Shaping a minibinder against a Mucor CSN8/PSMD8/EIF3K domain protein

The target was a CSN8/PSMD8/EIF3K domain-containing protein from the fungus Mucor, and the sequence used may be just one domain of it. The site was a mostly helical surface rich in aromatic side chains, with a loop running through it and basic residues to one side.

Target sequence: MQKRVKFKSFAYMATEFSVKDYTSANVYYTTLNIVFECCYNENLIKATQRITCLDTNTHEYRFVKQLTKAISSENSLLFFQLYHHNPYPAFRSVMDHYTDRIRIQAIARMRKAYLSASISWVGKWLDITHDNNAVLSELNRLVKPSCIKNVDYERQLVYFSKR

Starting binder, a helical minibinder of 90 residues: SDDDEEEDERDRKAFKLLVRIVLKEQKGKSASAIRAPLVSLLMSDMSPKEKEIFLEAAIDVFEENGDDPKMRELHAFFKKLLKAFKKLQQ

Predicted starting complex, target first:
Amino acid sequence: MQKRVKFKSFAYMATEFSVKDYTSANVYYTTLNIVFECCYNENLIKATQRITCLDTNTHEYRFVKQLTKAISSENSLLFFQLYHHNPYPAFRSVMDHYTDRIRIQAIARMRKAYLSASISWVGKWLDITHDNNAVLSELNRLVKPSCIKNVDYERQLVYFSKR
Amino acid sequence: SDDDEEEDERDRKAFKLLVRIVLKEQKGKSASAIRAPLVSLLMSDMSPKEKEIFLEAAIDVFEENGDDPKMRELHAFFKKLLKAFKKLQQ
Repeated sequence: MQKRVKFKSFAYMATEFSVKDYTSANVYYTTLNIVFECCYNENLIKATQRITCLDTNTHEYRFVKQLTKAISSENSLLFFQLYHHNPYPAFRSVMDHYTDRIRIQAIARMRKAYLSASISWVGKWLDITHDNNAVLSELNRLVKPSCIKNVDYERQLVYFSKR
Repeated sequence: SDDDEEEDERDRKAFKLLVRIVLKEQKGKSASAIRAPLVSLLMSDMSPKEKEIFLEAAIDVFEENGDDPKMRELHAFFKKLLKAFKKLQQ
């Protein structure tokens, strides 16, 4: 009579039915979990801890190192560079859950740094190019009206309120 | 506590999203081909509590798609896996 306990144990089932080829596949799913943790769960500490599980000589390692750096430094330009040039489309699907947060952070930084900025410059930091109306629409969606003093449509400038 | 239940429900919704992303990525593949990616995610440095919630979330997603024979096959496997995991935690 064959024992059924070993076949039904969690360790046996997890080992037998995980991805056996640890080349790109295991790196991919470990990396997907890291992207999920930092962008959807917004748990940068746990995400950073999980990076130690990746081979440092992989594109995936370099990607998530830069992603956690972009998030920790509130660097929207780096975040959107990674968003557009990442190795896998599924990562963009997960990163989509963080775009509002990084955009709000970028607007807050611009408000601190500038009295005014061109709409196209604001768009660069929000990853909205060649559509100034879309930039203004996104500003109005993401921040309270009191954050924007006024818009000069002739000069295409946004004036930030001082607070 | 109420805060723990809210946190668990938030985590379940999050893991359901992750499972759906993997299923979309693995569209057109067999149930056995889909099973391995999900088990690999499960083993990717999740706490015991996270593993339990992830397994429950995966089962829920498979039930939502119960008309698909692949989802019924995945459902059966992951229910066995959850049962085995809960025994380990005793």

All structures were modelled, and computation rather than experiment decided whether an edit strengthened, weakened or preserved binding. Each variant was made from the best design so far, called the working design, and compared with it.

1. The first variant changed L to I at position 18 and L to M at position 42. Binder L18, in helix 1, had rested on target L32 and F36, while L42 in helix 2 had no steady partner. Predicted binding was weaker, and the edits were dropped. No reliable pose emerged. Isoleucine branches nearer the backbone than leucine and may have fitted poorly, but either edit could have been responsible.

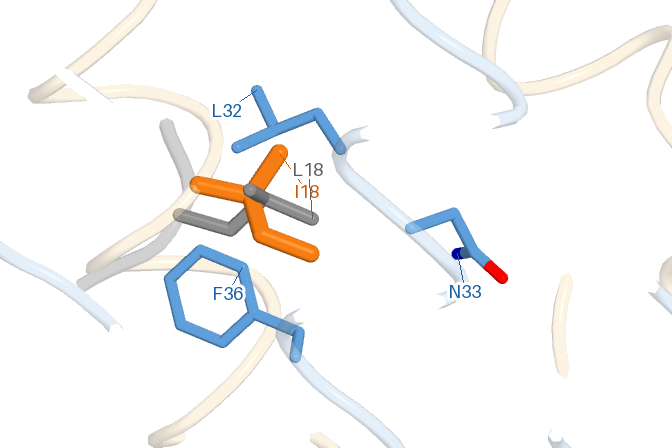
L to I at position 18 beside target L32, N33 and F36, with the old side chain gray, the new one orange and target residues blue, as in all close-ups. Each close-up shows one of several predicted models, with close polar atoms joined by dashes; a bond that most other predictions lack is treated as absent in the text.

2. Two tyrosines came next: I to Y at position 21 and R to Y at position 35. Binder I21 had touched target A90, and R35 had lain against target F17. The pair was predicted to be deleterious and was not kept. The binder could not be placed with confidence. A large ring may have been hard to accommodate near A90, though the edits were not tested separately.

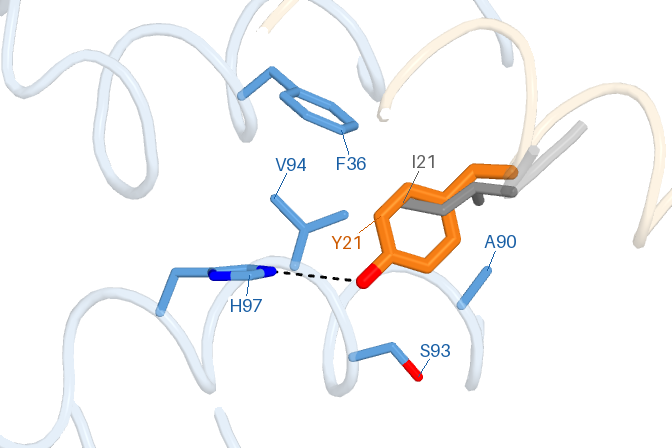
I to Y at position 21, with target F36, A90, S93, V94 and H97.

3. The edit was L to S at position 17, where the leucine had packed against target Y40 and H97. It was predicted to destabilize the complex, so leucine stayed. The pose became uncertain. Small, polar serine probably offered too little nonpolar surface to the tyrosine ring.

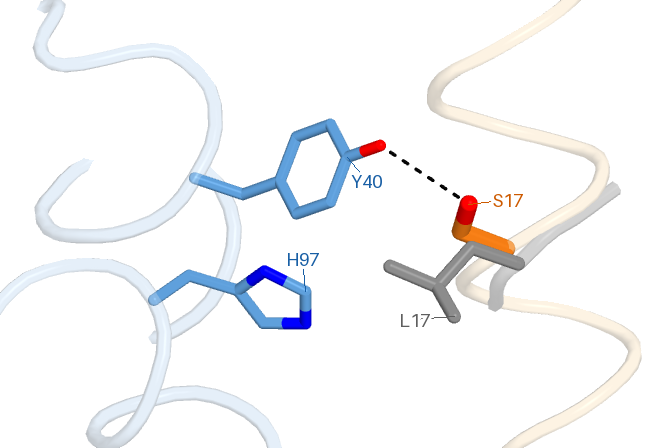
L to S at position 17, near target Y40 and H97.

4. This variant combined L to V at position 18 with L to E at position 88. The first leucine had contacted target L32 and F36, and the second, in helix 4, target F10. Predicted binding weakened, and both leucines were retained. Without a dependable model, the cause was unclear: valine shortened one hydrophobic contact, while glutamate brought charge to another.

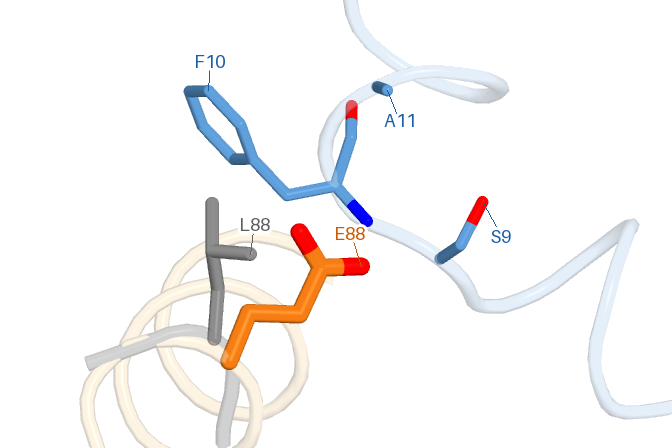
L to E at position 88, with the variant laid onto the earlier pose beside target S9, F10 and A11.

5. The edit was E to L at position 50, in helix 3, whose glutamate had formed salt bridges with target K46 and R50. The substitution was predicted to be deleterious and was discarded. No trustworthy pose was found. Leucine cannot pair with positive charges, so losing the bridges was the likely cost.

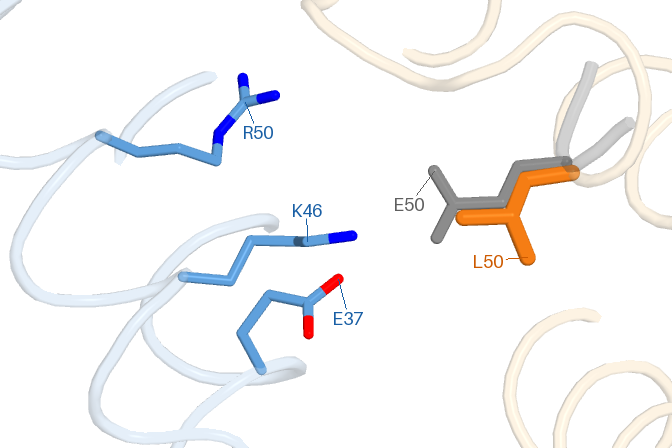
E to L at position 50, with target E37, K46 and R50.

6. Helix 2 received R to M at position 35 and L to H at position 41. Binder R35 had leaned on target F17, and L41 on target Y29 and N33. Together the edits were predicted to destabilize the complex, and neither was kept. The binding mode was unresolved. A rigid, polar histidine may have replaced leucine poorly, but losing the arginine could also have mattered.

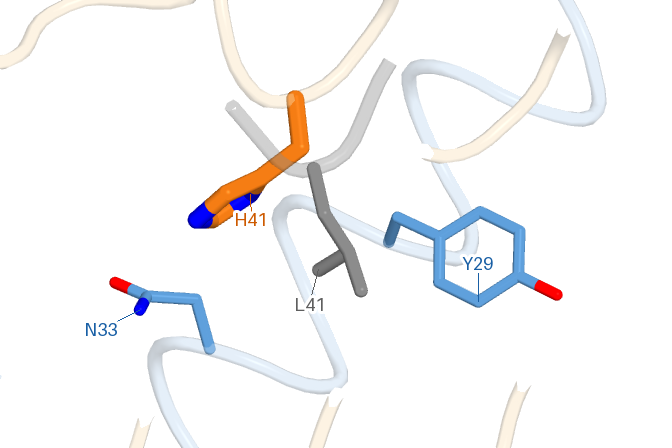
L to H at position 41, next to target Y29 and N33.

7. In helix 4, the edit was F to R at position 77. The phenylalanine had packed against target M13 and F17. Predicted binding was weaker, leaving the starting design in place. The model gave no firm placement, but a charged side chain plausibly suited these nonpolar neighbours less well than a ring did.

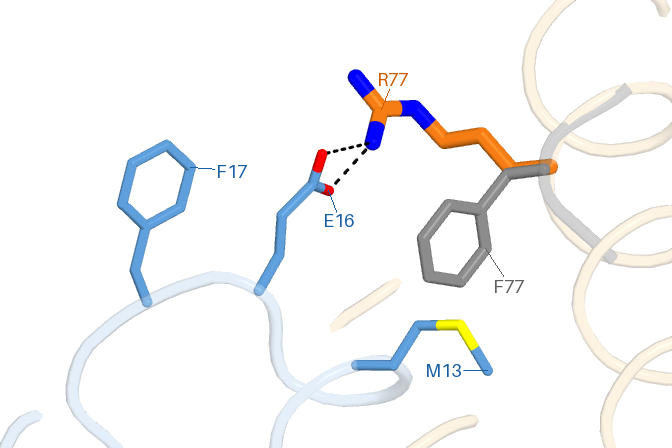
F to R at position 77, with target M13, E16 and F17.

8. The edit I to V at position 21 trimmed one carbon from the side chain that had touched target A90. It was predicted to be beneficial, and this variant became the working design. Valine kept the contact with A90 and added one with target V94. The smaller residue may have let helix 1 settle more snugly against this patch.

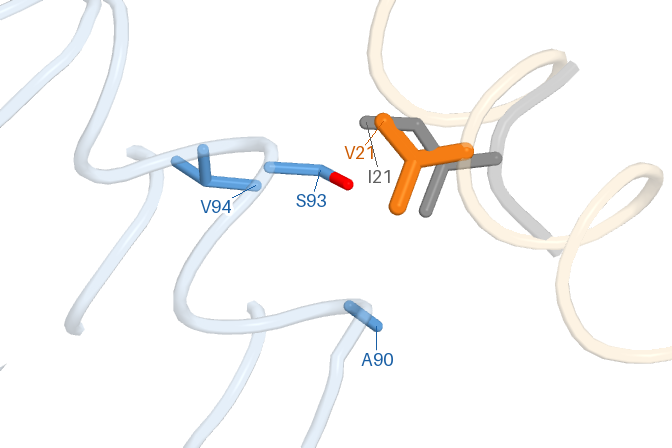
I to V at position 21, facing target A90, S93 and V94.

9. The edit was A to M at position 84, where the alanine in the working design touched target M13. Predicted binding was much weaker, and the edit was set aside. No convincing pose remained. The longer side chain may have lacked room in this particular arrangement of helix 4, although no contacts were available to confirm that.

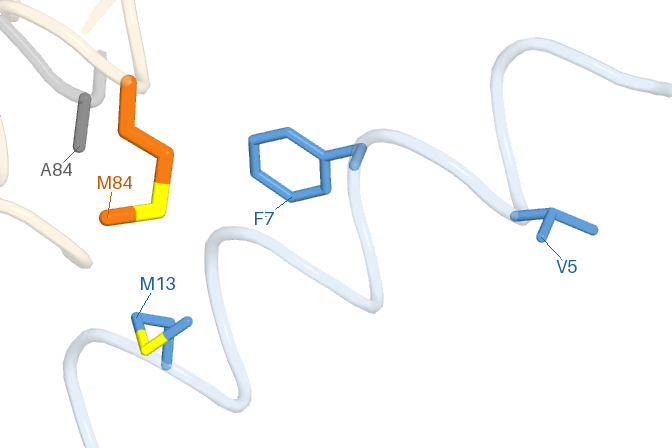
A to M at position 84, with target V5, F7 and M13.

10. Here E to L at position 50 was paired with F to A at position 85. The glutamate had bridged to target K46 and R50, and the phenylalanine had packed on target F10. The combination was predicted to be strongly deleterious and was rejected. The pose was again undetermined. Removing the salt bridges probably hurt, as in variant 5, and losing the aromatic contact may have added to the damage.

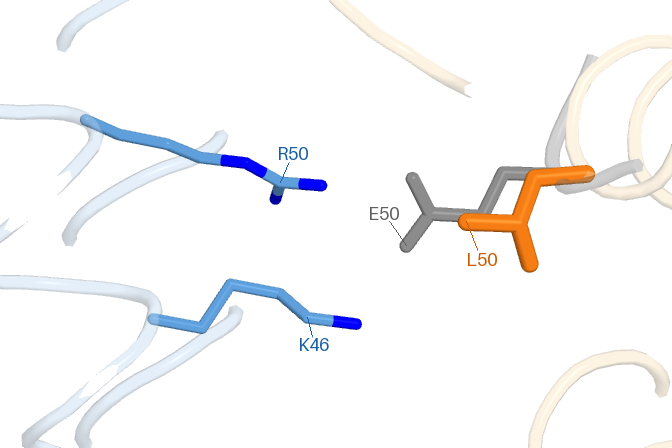
E to L at position 50, with the variant laid onto the earlier pose beside target K46 and R50.

11. The edit was E to D at position 25. This helix 1 glutamate had hydrogen-bonded to target Y28 and Y29 and packed against Y28. The change was predicted to destabilize the complex greatly, so glutamate stayed. No pose could be trusted. Aspartate has the same charge but is one methylene shorter, which suggested that reaching the tyrosines mattered and charge alone was not enough.

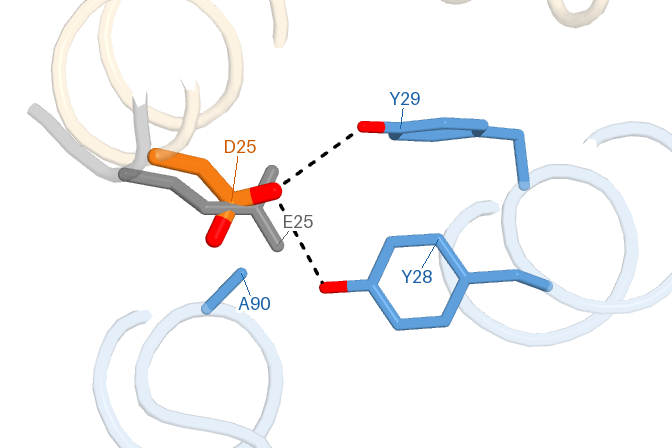
E to D at position 25, with target Y28, Y29 and A90.

12. This variant made V to A at position 22 and E to Q at position 25. Binder V22 had only grazed target Y29 and L32, while E25 had hydrogen-bonded to both Y28 and Y29. Predicted binding was weaker, and the working design stood. In a shifted pose, A22 packed on Y29, and Q25 lay against Y28 without either hydrogen bond. The backbone of binder V21 gained a hydrogen bond to Y28, but the residue lost contact with target V94. A neutral amide probably accepted hydrogen bonds less well than the carboxylate, though the alanine may have contributed.

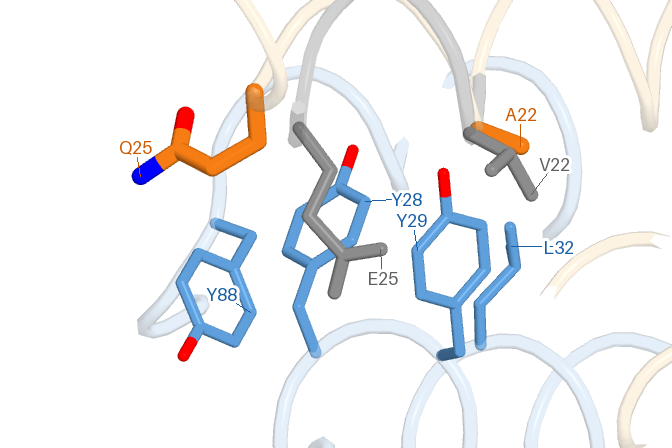
E to Q at position 25 and V to A at position 22, with the old binder laid onto the new pose near target Y28, Y29, L32 and Y88.

13. The edits were V to I at position 21 and S to D at position 32. The valine had contacted target A90 and V94, whereas the serine in helix 2 had no consistent target contact. Predicted binding became far weaker, and both edits were abandoned. The complex could not be modelled confidently. Restoring isoleucine presumably undid the gain of variant 8, and the aspartate's share was unknown.

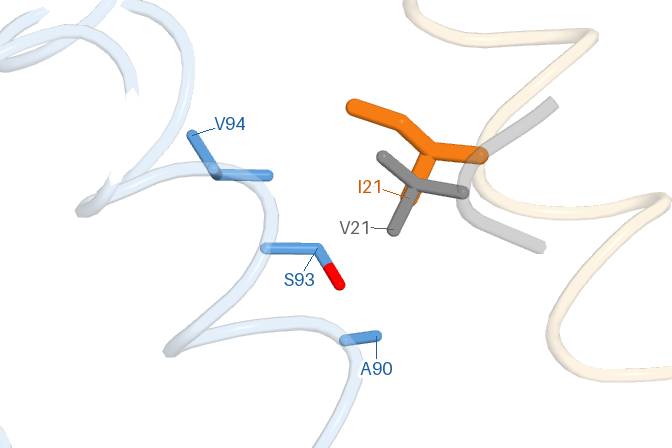
V to I at position 21, with target A90, S93 and V94.

14. Two side chains were shortened: L to V at position 17 and A to G at position 36. The leucine had packed on target Y40 and H97, and the alanine had brushed target Y22. The pair was predicted to stabilize the complex greatly, and both edits entered the working design. Binder V17 kept Y40 but left H97, and G36 lightly touched target F17, S18 and V19. Binder P37 gained packing on target V19, and binder S40 hydrogen-bonded to that residue's backbone. Valine, unlike the earlier serine, preserved a nonpolar contact, and glycine may have let helix 2 approach the target loop. Neither edit could be credited alone.

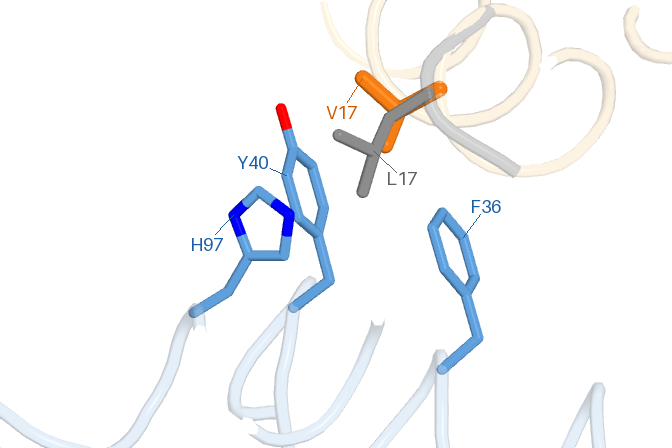
L to V at position 17, with target F36, Y40 and H97.

15. The edit was F to E at position 85, whose ring had packed against target F10. It was predicted to be deleterious and was not carried forward. Glutamate still touched F10, but binder L42 no longer did. Binder P37 and S40 lost their contacts with target V19, while binder M43 gained one with Y22. A carboxylate was probably a poorer partner for F10 than another ring.

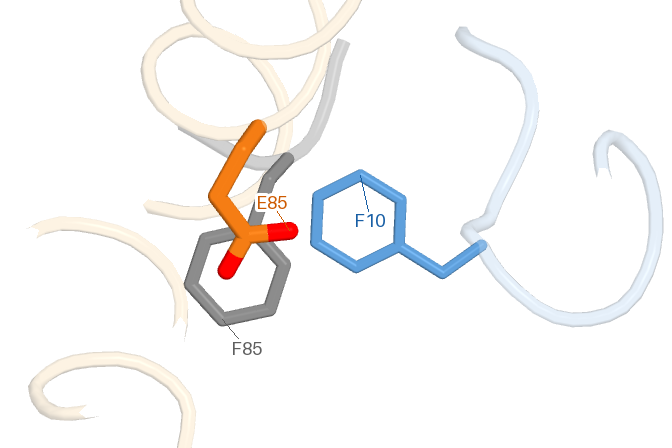
F to E at position 85, beside target F10.

16. Helix 2 took P to Y at position 37 and L to N at position 42. The proline had packed on target V19 and Y29, and the leucine on target F10. Predicted binding was much weaker, so both original residues stayed. The pose moved: Y37 touched only Y29, and N42 packed on target F17 and hydrogen-bonded to the backbones of F17 and K20. Meanwhile binder E25 lost its hydrogen bond to Y29, and binder S40 its bond to V19. The new contacts apparently did not repay those lost, and either edit could have caused the shift.

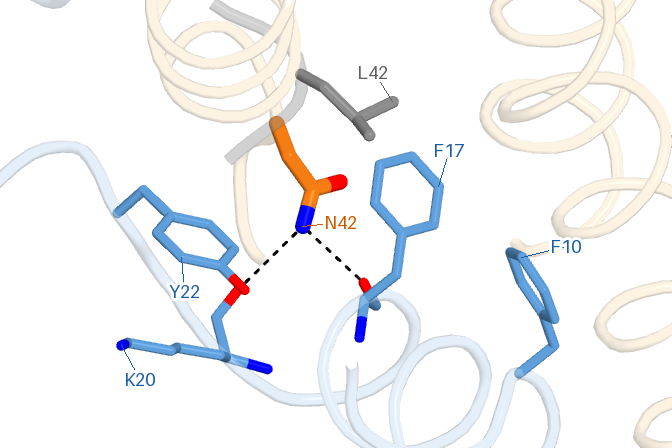
L to N at position 42, with target F10, F17, K20 and Y22.

17. The edits were S to I at position 40 and A to M at position 84. The serine had hydrogen-bonded to the backbone of target V19 and touched Y29, and the alanine now rested on target F10. Predicted binding was stronger, and both edits were kept. In a shifted pose, I40 nestled among target F17, Y22, A25, N26 and Y29, while M84 packed on target K6, F7 and F10. Burying isoleucine among these rings may have outweighed the lost hydrogen bond. The methionine that had fared badly in variant 9 perhaps found room in the new arrangement, but its own contribution was not isolated.

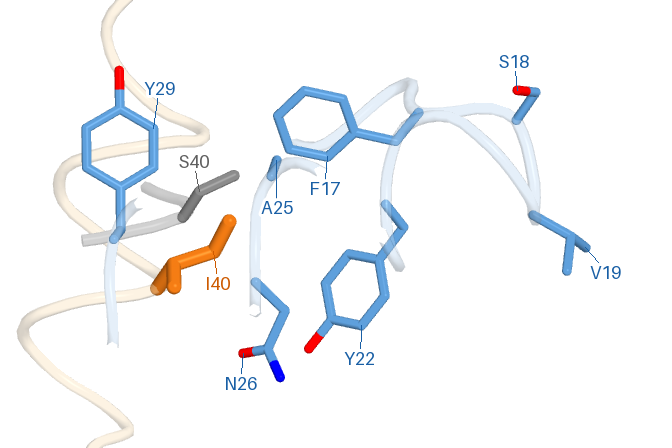
S to I at position 40, with target F17, S18, V19, Y22, A25, N26 and Y29.

Variant 17 was the best design overall, with a confidently modelled interface and much stronger predicted binding than the start. It carried V17, V21, G36, I40 and M84.

Final binder: SDDDEEEDERDRKAFKVLVRVVLKEQKGKSASAIRGPLVILLMSDMSPKEKEIFLEAAIDVFEENGDDPKMRELHAFFKKLLKMFKKLQQ

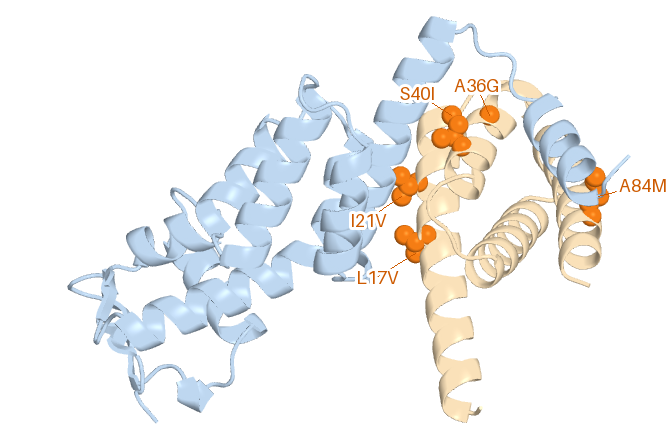
The whole final complex, with the target pale blue, the binder pale orange and side chains that differ from the start as orange spheres.

For this target, the predictions favored compact nonpolar side chains along binder helix 1: valine at 17 against target F36 and Y40, leucine at 18 against L32 and F36, and valine at 21 against A90 and V94. In helix 2 they favored isoleucine at 40 among the target's aromatic rings, with P37 and L41 on target Y29 and glycine at 36, although these were only changed in pairs. Helix 4 covered the patch around target F7 and F10 with F77, L81, F85 and, in the final context only, M84.

The predictions also favored two glutamates: binder E25 to reach target Y28 and Y29, and binder E50 to pair with the basic patch at target K46. They argued against shortening E25, neutralizing either glutamate, enlarging position 21, putting serine at 17, or replacing the phenylalanines at 77 and 85 with charged residues.